# Mutating a minibinder against Cmr5

The target is the CRISPR type III-B/RAMP module-associated protein Cmr5 from Desulfobacteria.

Target sequence: MKTLAQRRSEFVLDQLRTVRGNHTEFEKLTMGLPAMILQNGLGHTLAFLLAKAGNEPNDRHRAAFNIIAGWLREQQVLSEITPAPVMRALSSMDQGKYLTGQREALKVLEWVKRYAKAGLFA

Starting binder sequence: DDLHEVFRIAFSGLFREFRPSPEQEERLIESYIKGVRSIDDGTDFTREFARVYSDFLAELAAIAAEQ

This is the structural model for those sequences.
């Protein structure tokens, strides 16, 4: 049976293999996301990523959104990763579930930063 | 999904409270998206993001005060 930390690690390694474009810029982005979540909340941070990504599915901000939302789907905090449904779920979920999701986002971002710094893309 | 729909959902509580018109909502959302897109990842973007959001709230409040 894998620990939660092992599962976060494996999920992040799999996701980093799909990150396209400038990996140094992706690393810089992920270094700032935890502070944004703590100051503005998970929902606003996810909306920020969508705004920066625009309609570019390979944009680094969309990759960060997909990693966070994808992990929260794995943890059954979210049922899907499509942007509008994600935002609706976050705005309507109870406080306990929301805080679980925020903590898990912060934890998975620790692995993202660690592995991005190590250059573990593809 | 439409990025404007994402932000309409995100700001729905504020829009219910301050009651901008549909046209004002779209203008506010577009201005917010443009502001967010102007922030560089490699700067103090958490501080810049807070400024962009504060400007959005000020504009929303000004619209409500005119009604």
């Amino acid at each position: 049976m894998k620990t939660l930390a092992q599962r976060r690690s494996e999920f992040v390694l799999d996701q980093l293999r799909t990150v396209r474009g400038n990996h140094t810029e992706f690393e810089k982005l992920t270094m700032g996301l935890p502070a944004m979540i703590l100051q503005n909340g998970l929902g606003h941070t996810l909306a920020f990523l969508l705004a920066k990504a625009g309609n570019e599915p390979n944009d680094r901000h969309r990759a960060a959104f997909n990693i966070i939302a994808g992990w929260l789907r794995e943890q059954q905090v979210l049922s899907e990763i499509t942007p509008a449904p994600v935002m609706r779920a976050l705005s309507s979920m109870d406080q306990g579930k929301y805080l679980t999701g925020q903590r898990e986002a912060l934890k998975v971002l620790e692995w993202v930063k660690r592995y991005a710094k190590a250059g573990l893309f593809a | 999904d439409d990025l404007h729909e994402v932000f309409r959902i995100a700001f729905s509580g504020l829009f219910r409270e301050f009651r901008p018109s549909p046209e004002q909502e779209e203008r506010l959302i577009e201005s917010y998206i443009k502001g967010v897109r102007s922030i560089d990842d490699g700067t103090d973007f958490t501080r810049e993001f807070a400024r962009v959001y504060s400007d959005f709230l000020a504009e929303l409040a000004a619209i409500a005060a005119e009604q």

All structures and changes in binding described here are computed predictions, not laboratory measurements.

## 1. Candidate I9L

The I9L form of the binder is predicted to grip the target about as tightly as the starting design. In binder helix 1, Ile9 rests against the target's Met87 and Arg88. Leucine keeps Arg88 and exchanges Met87 for Ala84, apparently an even trade between similar hydrophobic side chains. The starting design remains the parent sequence.

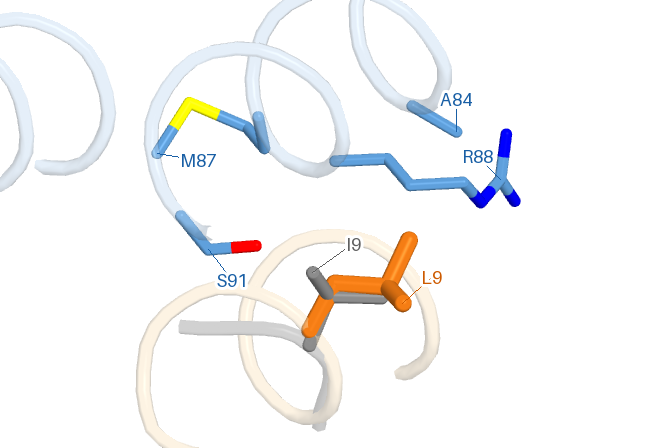
I9L, with the old side chain in gray, the new one in orange, and target residues Ala84, Met87, Arg88 and Ser91 in blue. Dashes in these pictures mark polar contacts in a single prediction; the description keeps to bonds found in a majority of the models.

## 2. Candidate D1P/V6L/F45L

Carrying D1P/V6L/F45L, the binder forms a predicted interaction that roughly matches that of the parent sequence. Pro1 gives up the aspartate's hydrogen bond to the target's Ala84 backbone and lies against Asn55 and Pro83. Leu6 keeps target Leu50 and Pro83 while adding Ala84 and Met87. In helix 3, Phe45 covers target Gly32, Met36 and Phe48, whereas leucine reaches only Leu29. Gains and losses may cancel, and the mutations are not kept.

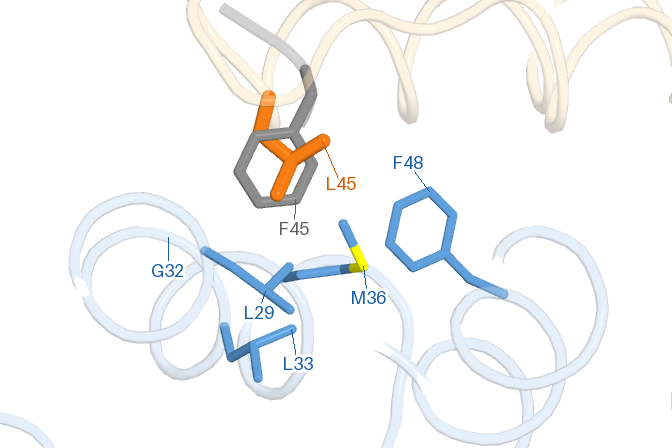
F45L beside target residues Leu29, Gly32, Leu33, Met36 and Phe48.

## 3. Candidate D1Q/E5R/F7A

D1Q/E5R/F7A, compared with the parent sequence, is predicted to reduce affinity. The candidate cannot be placed reliably, so only the old contacts offer clues. Binder Glu5 forms a salt bridge with target Arg88, which an arginine could repel. Phe7 covers target Ala47 and Ala51, small residues that leave room for a ring, and Asp1 bonds to the target backbone. Any of the three mutations could be responsible, and all are dropped.

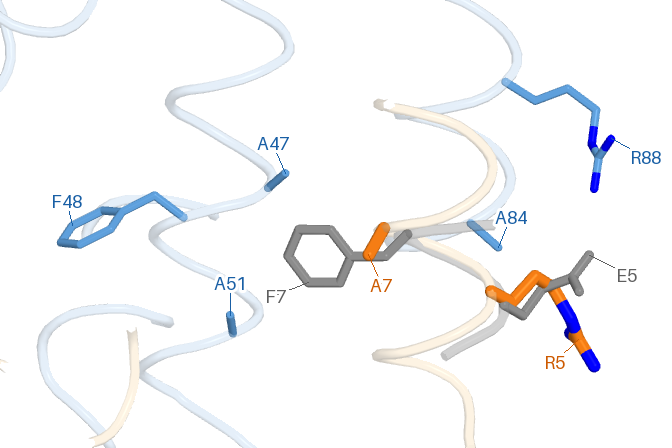
E5R and F7A with target residues Ala47, Phe48, Ala51, Ala84 and Arg88.

## 4. Candidate L57R

The L57R form is expected to hold the target more tightly than the parent sequence. Neither leucine nor arginine at this helix 3 position makes lasting contact with the target, so the contacts do not explain the gain. A charged side chain may simply suit this part of the binder better. L57R joins the parent sequence.

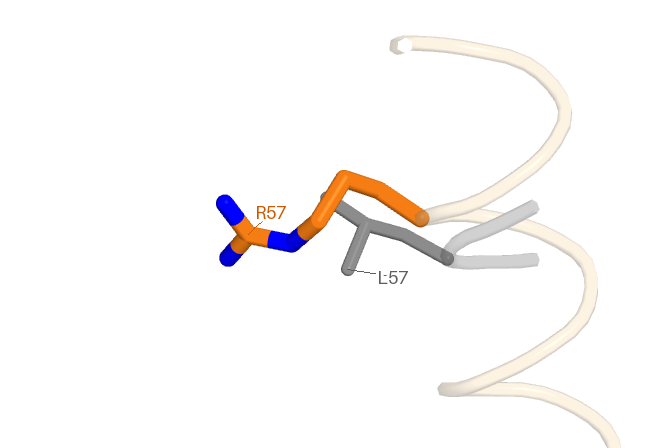
L57R, with no target residue near enough to be drawn.

## 5. Candidate D41E

With D41E, the binder's modelled interaction is weaker than that of the parent sequence. Asp41, in the loop between helices 2 and 3, forms a salt bridge with target Arg60 and a hydrogen bond to His61. Glutamate keeps the charge and adds a methylene group. Its placement is uncertain, leaving the cause of the loss in this sequence unclear. Asp41 stays.

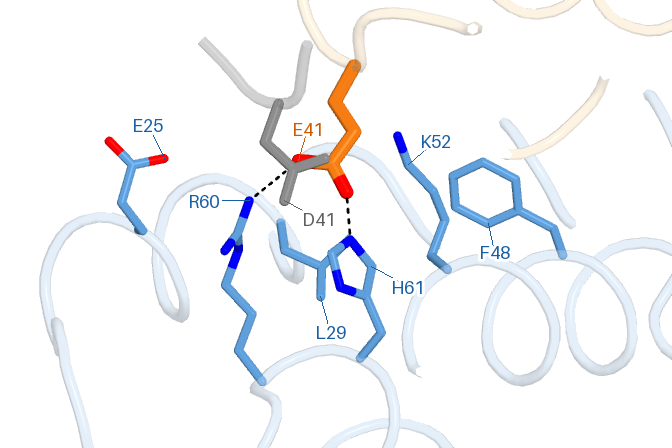
D41E among target residues including Lys52, Arg60 and His61.

## 6. Candidate F7N/F11Q/I39L

F7N/F11Q/I39L is predicted to reduce affinity sharply, and no dependable binding geometry emerges. In the parent sequence, Phe7 lies on target Ala47 and Ala51, Phe11 meets target His44, and the Ile39 backbone bonds to target Lys52. Replacing both rings with polar amides plausibly strips helix 1 of hydrophobic surface, although the loop mutation may also contribute. The candidate is discarded.

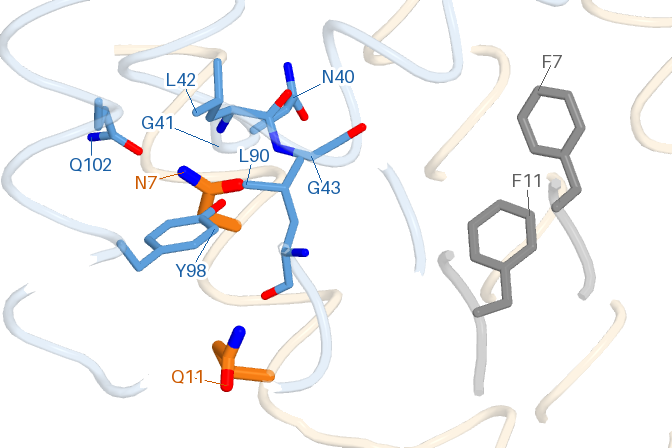
F7N and F11Q laid onto the earlier design's pose, with target residues including Asn40, Leu42, Leu90 and Tyr98.

## 7. Candidate D41E/F45I/A50H

The D41E/F45I/A50H form is computed to grip the target about as tightly as the parent sequence. Glu41 preserves the links to target Arg60 and His61 and adds a salt bridge to Lys52. Ile45 retains target Phe48 but loses Leu29, Gly32 and Met36, while His50, replacing an alanine with no regular contact, grazes target Asn40. Better charge pairing may offset poorer packing, but the effects are not separated. Nothing is carried forward.

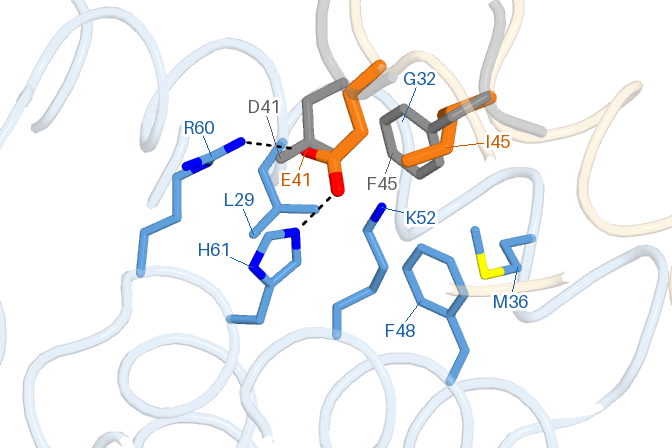
D41E and F45I with target residues including Met36, Phe48, Lys52, Arg60 and His61.

## 8. Candidate S12G/D41I/F45H

Carrying S12G/D41I/F45H, the binder forms a weaker predicted interaction than the parent sequence, and its position on the target is unresolved. Isoleucine cannot reproduce the polar bonds from Asp41 to target Arg60 and His61. Histidine is probably too polar for the target patch under Phe45, and glycine could loosen helix 1, although Ser12 has no stable partner on the target. The parent sequence stands.

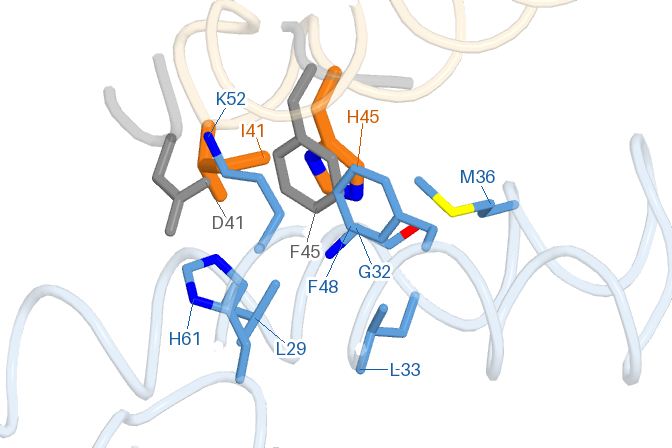
D41I and F45H with target residues including Leu29, Met36, Phe48, Lys52 and His61.

## 9. Candidate A50H

A50H, compared with the parent sequence, is predicted to preserve affinity. Ala50 in helix 3 has no consistent target contact, and histidine only brushes the target's Gln39 and Asn40. The position seems to lie at the rim, where extra bulk is tolerated but adds little. Ala50 is retained.

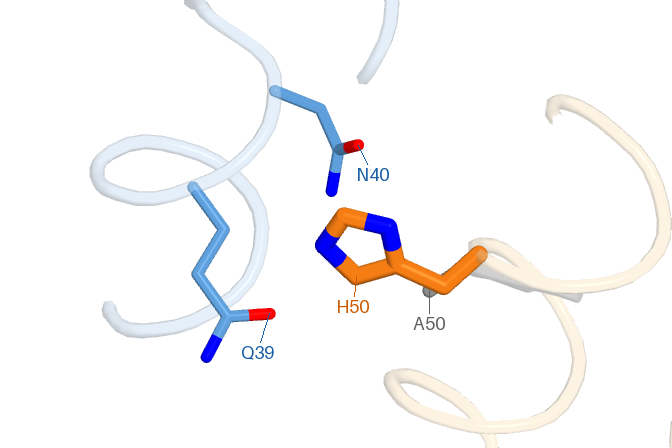
A50H beside target residues Gln39 and Asn40.

## 10. Candidate E5D/I9F/V36L

The E5D/I9F/V36L form is predicted to grip less tightly than the parent sequence. The shorter Asp5 loses the salt bridge to target Arg88, and Phe9 leaves target Met87 and Arg88 to skim Ser91. In helix 2, Val36 fits against target Phe48, Ala51 and Lys52, whereas leucine keeps only Ala51. Binder Phe7 also loses that alanine, while Arg37 gains packing against it and Ile39 meets target Phe48. The overall fit appears poorer, with no single mutation isolated, and the set is rejected.

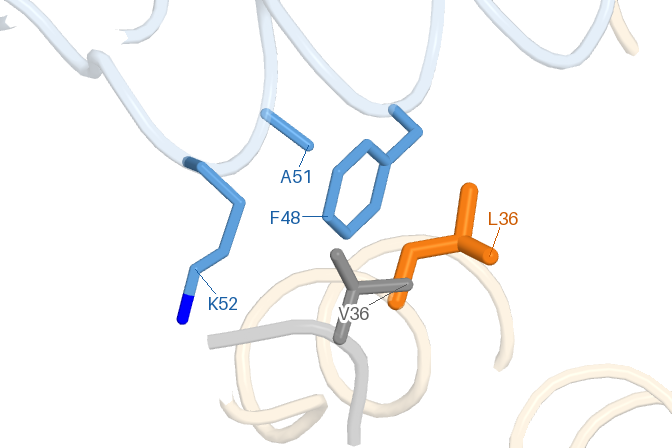
V36L with target residues Phe48, Ala51 and Lys52.

## 11. Candidate L3H/E5Y/F45V

With L3H/E5Y/F45V, the computed interaction is far weaker than that of the parent sequence, and the new contacts cannot be assigned with confidence. Histidine replaces a leucine lying on target Leu50 and Ala51, tyrosine removes the charge facing target Arg88, and valine is probably too small to span the patch under Phe45. These costs may add up. None of the mutations is kept.

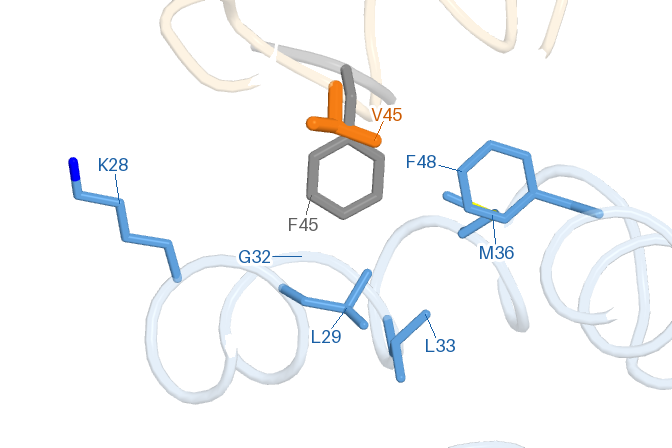
F45V among target residues including Leu29, Gly32, Met36 and Phe48.

## 12. Candidate E23G/D44S/T46A

E23G/D44S/T46A, compared with the parent sequence, is predicted to enhance affinity greatly. Thr46 in helix 3 only skims target Gly32, Ala35, Met36 and Gln39. Alanine settles against Ala35, Met36 and Gln39, and its backbone forms a hydrogen bond to target Asn40, suggesting that a smaller side chain lets the helix seat more closely.

The contacts of helix 1 also change. Val6 trades target Leu50 for Ala84, Ala10 gains target Met87, Leu3 leaves target Ala51, and the Glu5 salt bridge disappears. Binder positions 23 and 44 have no persistent target contact before or after, but may act through the fold, so T46A cannot take sole credit. All three enter the parent sequence.

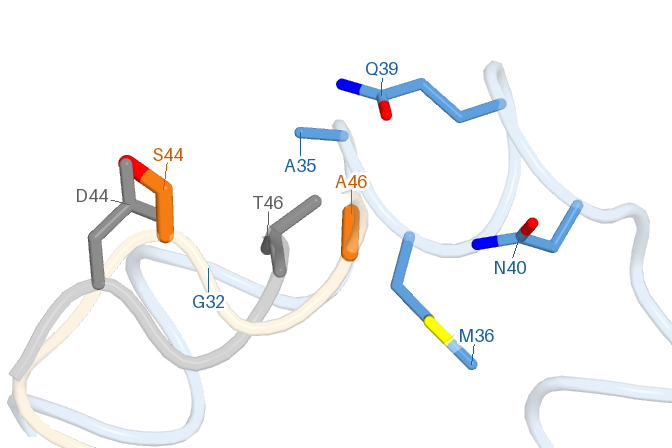
T46A and D44S with target residues Gly32, Ala35, Met36, Gln39 and Asn40.

## 13. Candidate G13P/Y32F/Y53A

The G13P/Y32F/Y53A form is expected to hold the target far less tightly than the new parent sequence. Ala53 loses the tyrosine's packing against target His44, and Phe32 loses light contact with target Ala47, Phe48 and Ala51. Position 13 engages the target in neither form, but proline could distort helix 1. Lost packing and a disturbed fold are both plausible causes, and the candidate is set aside.

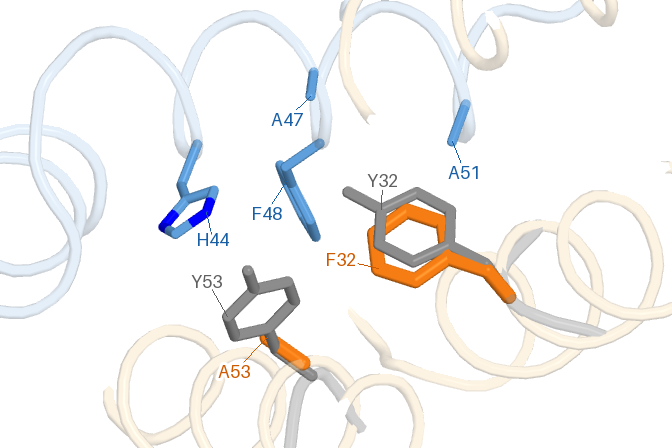
Y32F and Y53A with target residues His44, Ala47, Phe48 and Ala51.

## 14. Candidate D41E

Carrying D41E, the binder now forms a predicted interaction that about matches that of the parent sequence. Asp41 already pairs with target Lys52 and Arg60 and hydrogen-bonds to His61. Glutamate does the same, and the binder's Val36 backbone gains a bond to Lys52. Since this mutation is unfavorable in candidate 5, its effect evidently depends on the surrounding sequence. Asp41 remains.

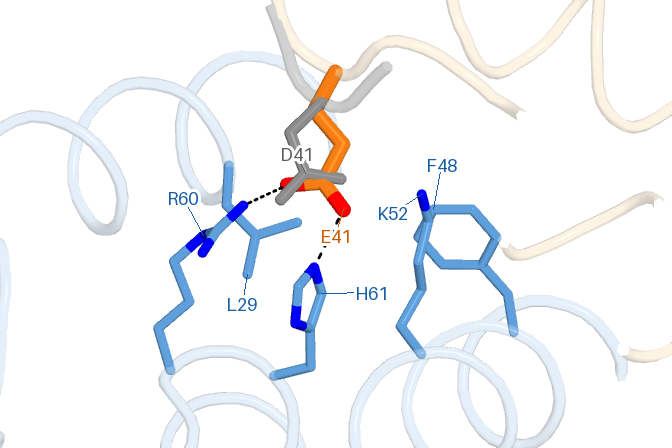
D41E with target residues Leu29, Phe48, Lys52, Arg60 and His61.

## 15. Candidate F45Y

F45Y, compared with the parent sequence, is predicted to reduce affinity severely. Tyrosine keeps most of the ring's packing and forms hydrogen bonds to the backbone of target Leu29 and Leu33. However, binder Ala46 loses target Gln39, and binder Ala10 loses target Met87. Making room for the hydroxyl and removing its water probably cost more than the new bonds return. Phe45 is retained.

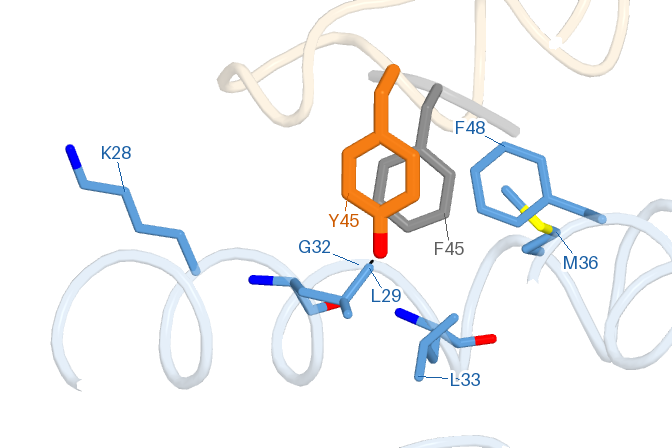
F45Y among target residues including Leu29, Gly32, Leu33, Met36 and Phe48.

## 16. Candidate I39L

The I39L form is modelled as gripping far less tightly than the parent sequence. This loop residue keeps its backbone hydrogen bond to target Lys52, but its side chain no longer meets Phe48. Farther away, binder Ala10 loses target Met87 while Leu3 regains target Ala51. The two side chains are isomers, so branching appears to matter here more than size. Ile39 stays.

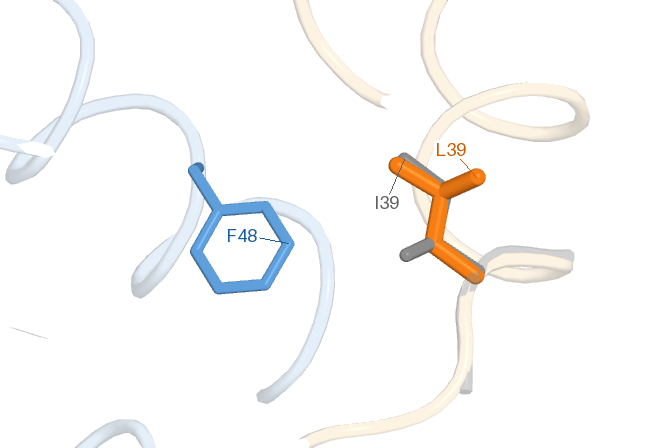
I39L beside target residue Phe48.

## 17. Candidate S12P

With S12P, the binder's predicted interaction is far weaker than that of the parent sequence. Neither residue maintains contact with the target, but proline lacks the amide hydrogen a helix needs and may bend helix 1. Changes elsewhere fit this reading: binder Leu14 and Tyr32 engage target His44, while Ala46 and Phe49 lose target Gln39 and Phe48, respectively. The mutation is dropped.

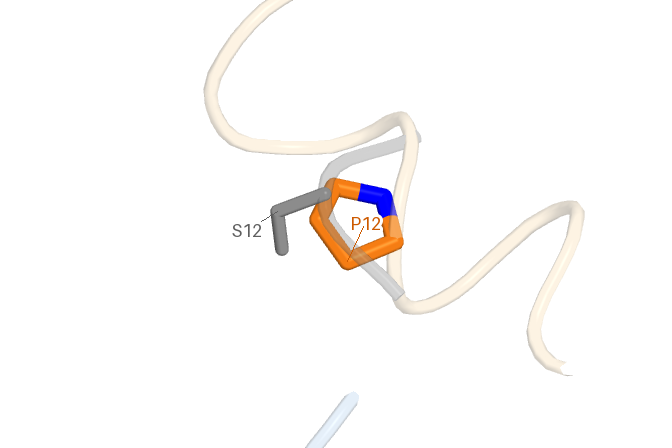
S12P, with no target residue within drawing range.

## The resulting design and what the predictions favor

The best design is candidate 12, which carries E23G/D44S/T46A/L57R. Its interface is modelled with confidence, and it is predicted to bind far better than the starting design.

Final sequence: DDLHEVFRIAFSGLFREFRPSPGQEERLIESYIKGVRSIDDGTSFAREFARVYSDFRAELAAIAAEQ

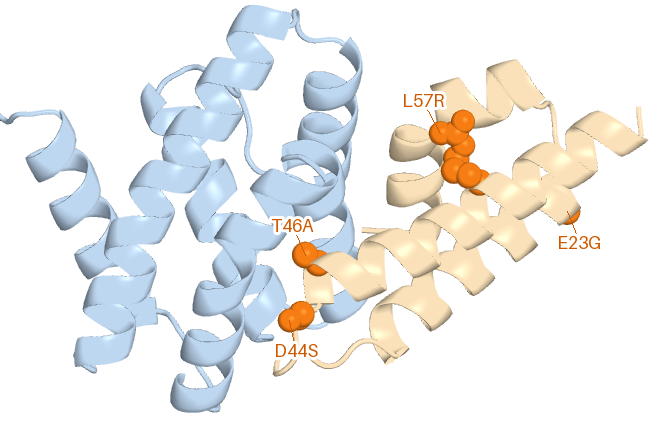
The whole final complex, with the target in pale blue, the binder in pale orange, and side chains that differ from the start as orange spheres.

The predictions favor a hydrophobic center built around the target's Met36 and Phe48. Binder Phe45 and Phe49 touch both, while the β-branched Val36 and Ile39 close around Phe48. Beside them, a small residue at binder position 46 appears to suit target Ala35, Met36 and Gln39, although alanine is tested only alongside Gly23 and Ser44. Aromatic Tyr53 meets target His44, and Phe7 covers target Ala47, Leu50 and Ala51. The aliphatic Val6, Ile9 and Ala10 line the target helix from Pro83 to Arg88.

The favored polar anchor is an acidic residue at binder position 41, facing target Lys52, Arg60 and His61, with aspartate more dependable than glutamate. Backbone hydrogen bonds from binder Arg37 and Ile39 also hold target Lys52. Binder Arg57 is favored despite having no lasting target contact.

The clearest things to avoid are tyrosine at binder position 45, leucine at 39 and proline within helix 1. Combinations that remove the rings at 7, 11 or 53 also fare poorly. At position 45, leucine and isoleucine are tolerated in combination with other mutations, but no candidate that replaces phenylalanine improves predicted binding.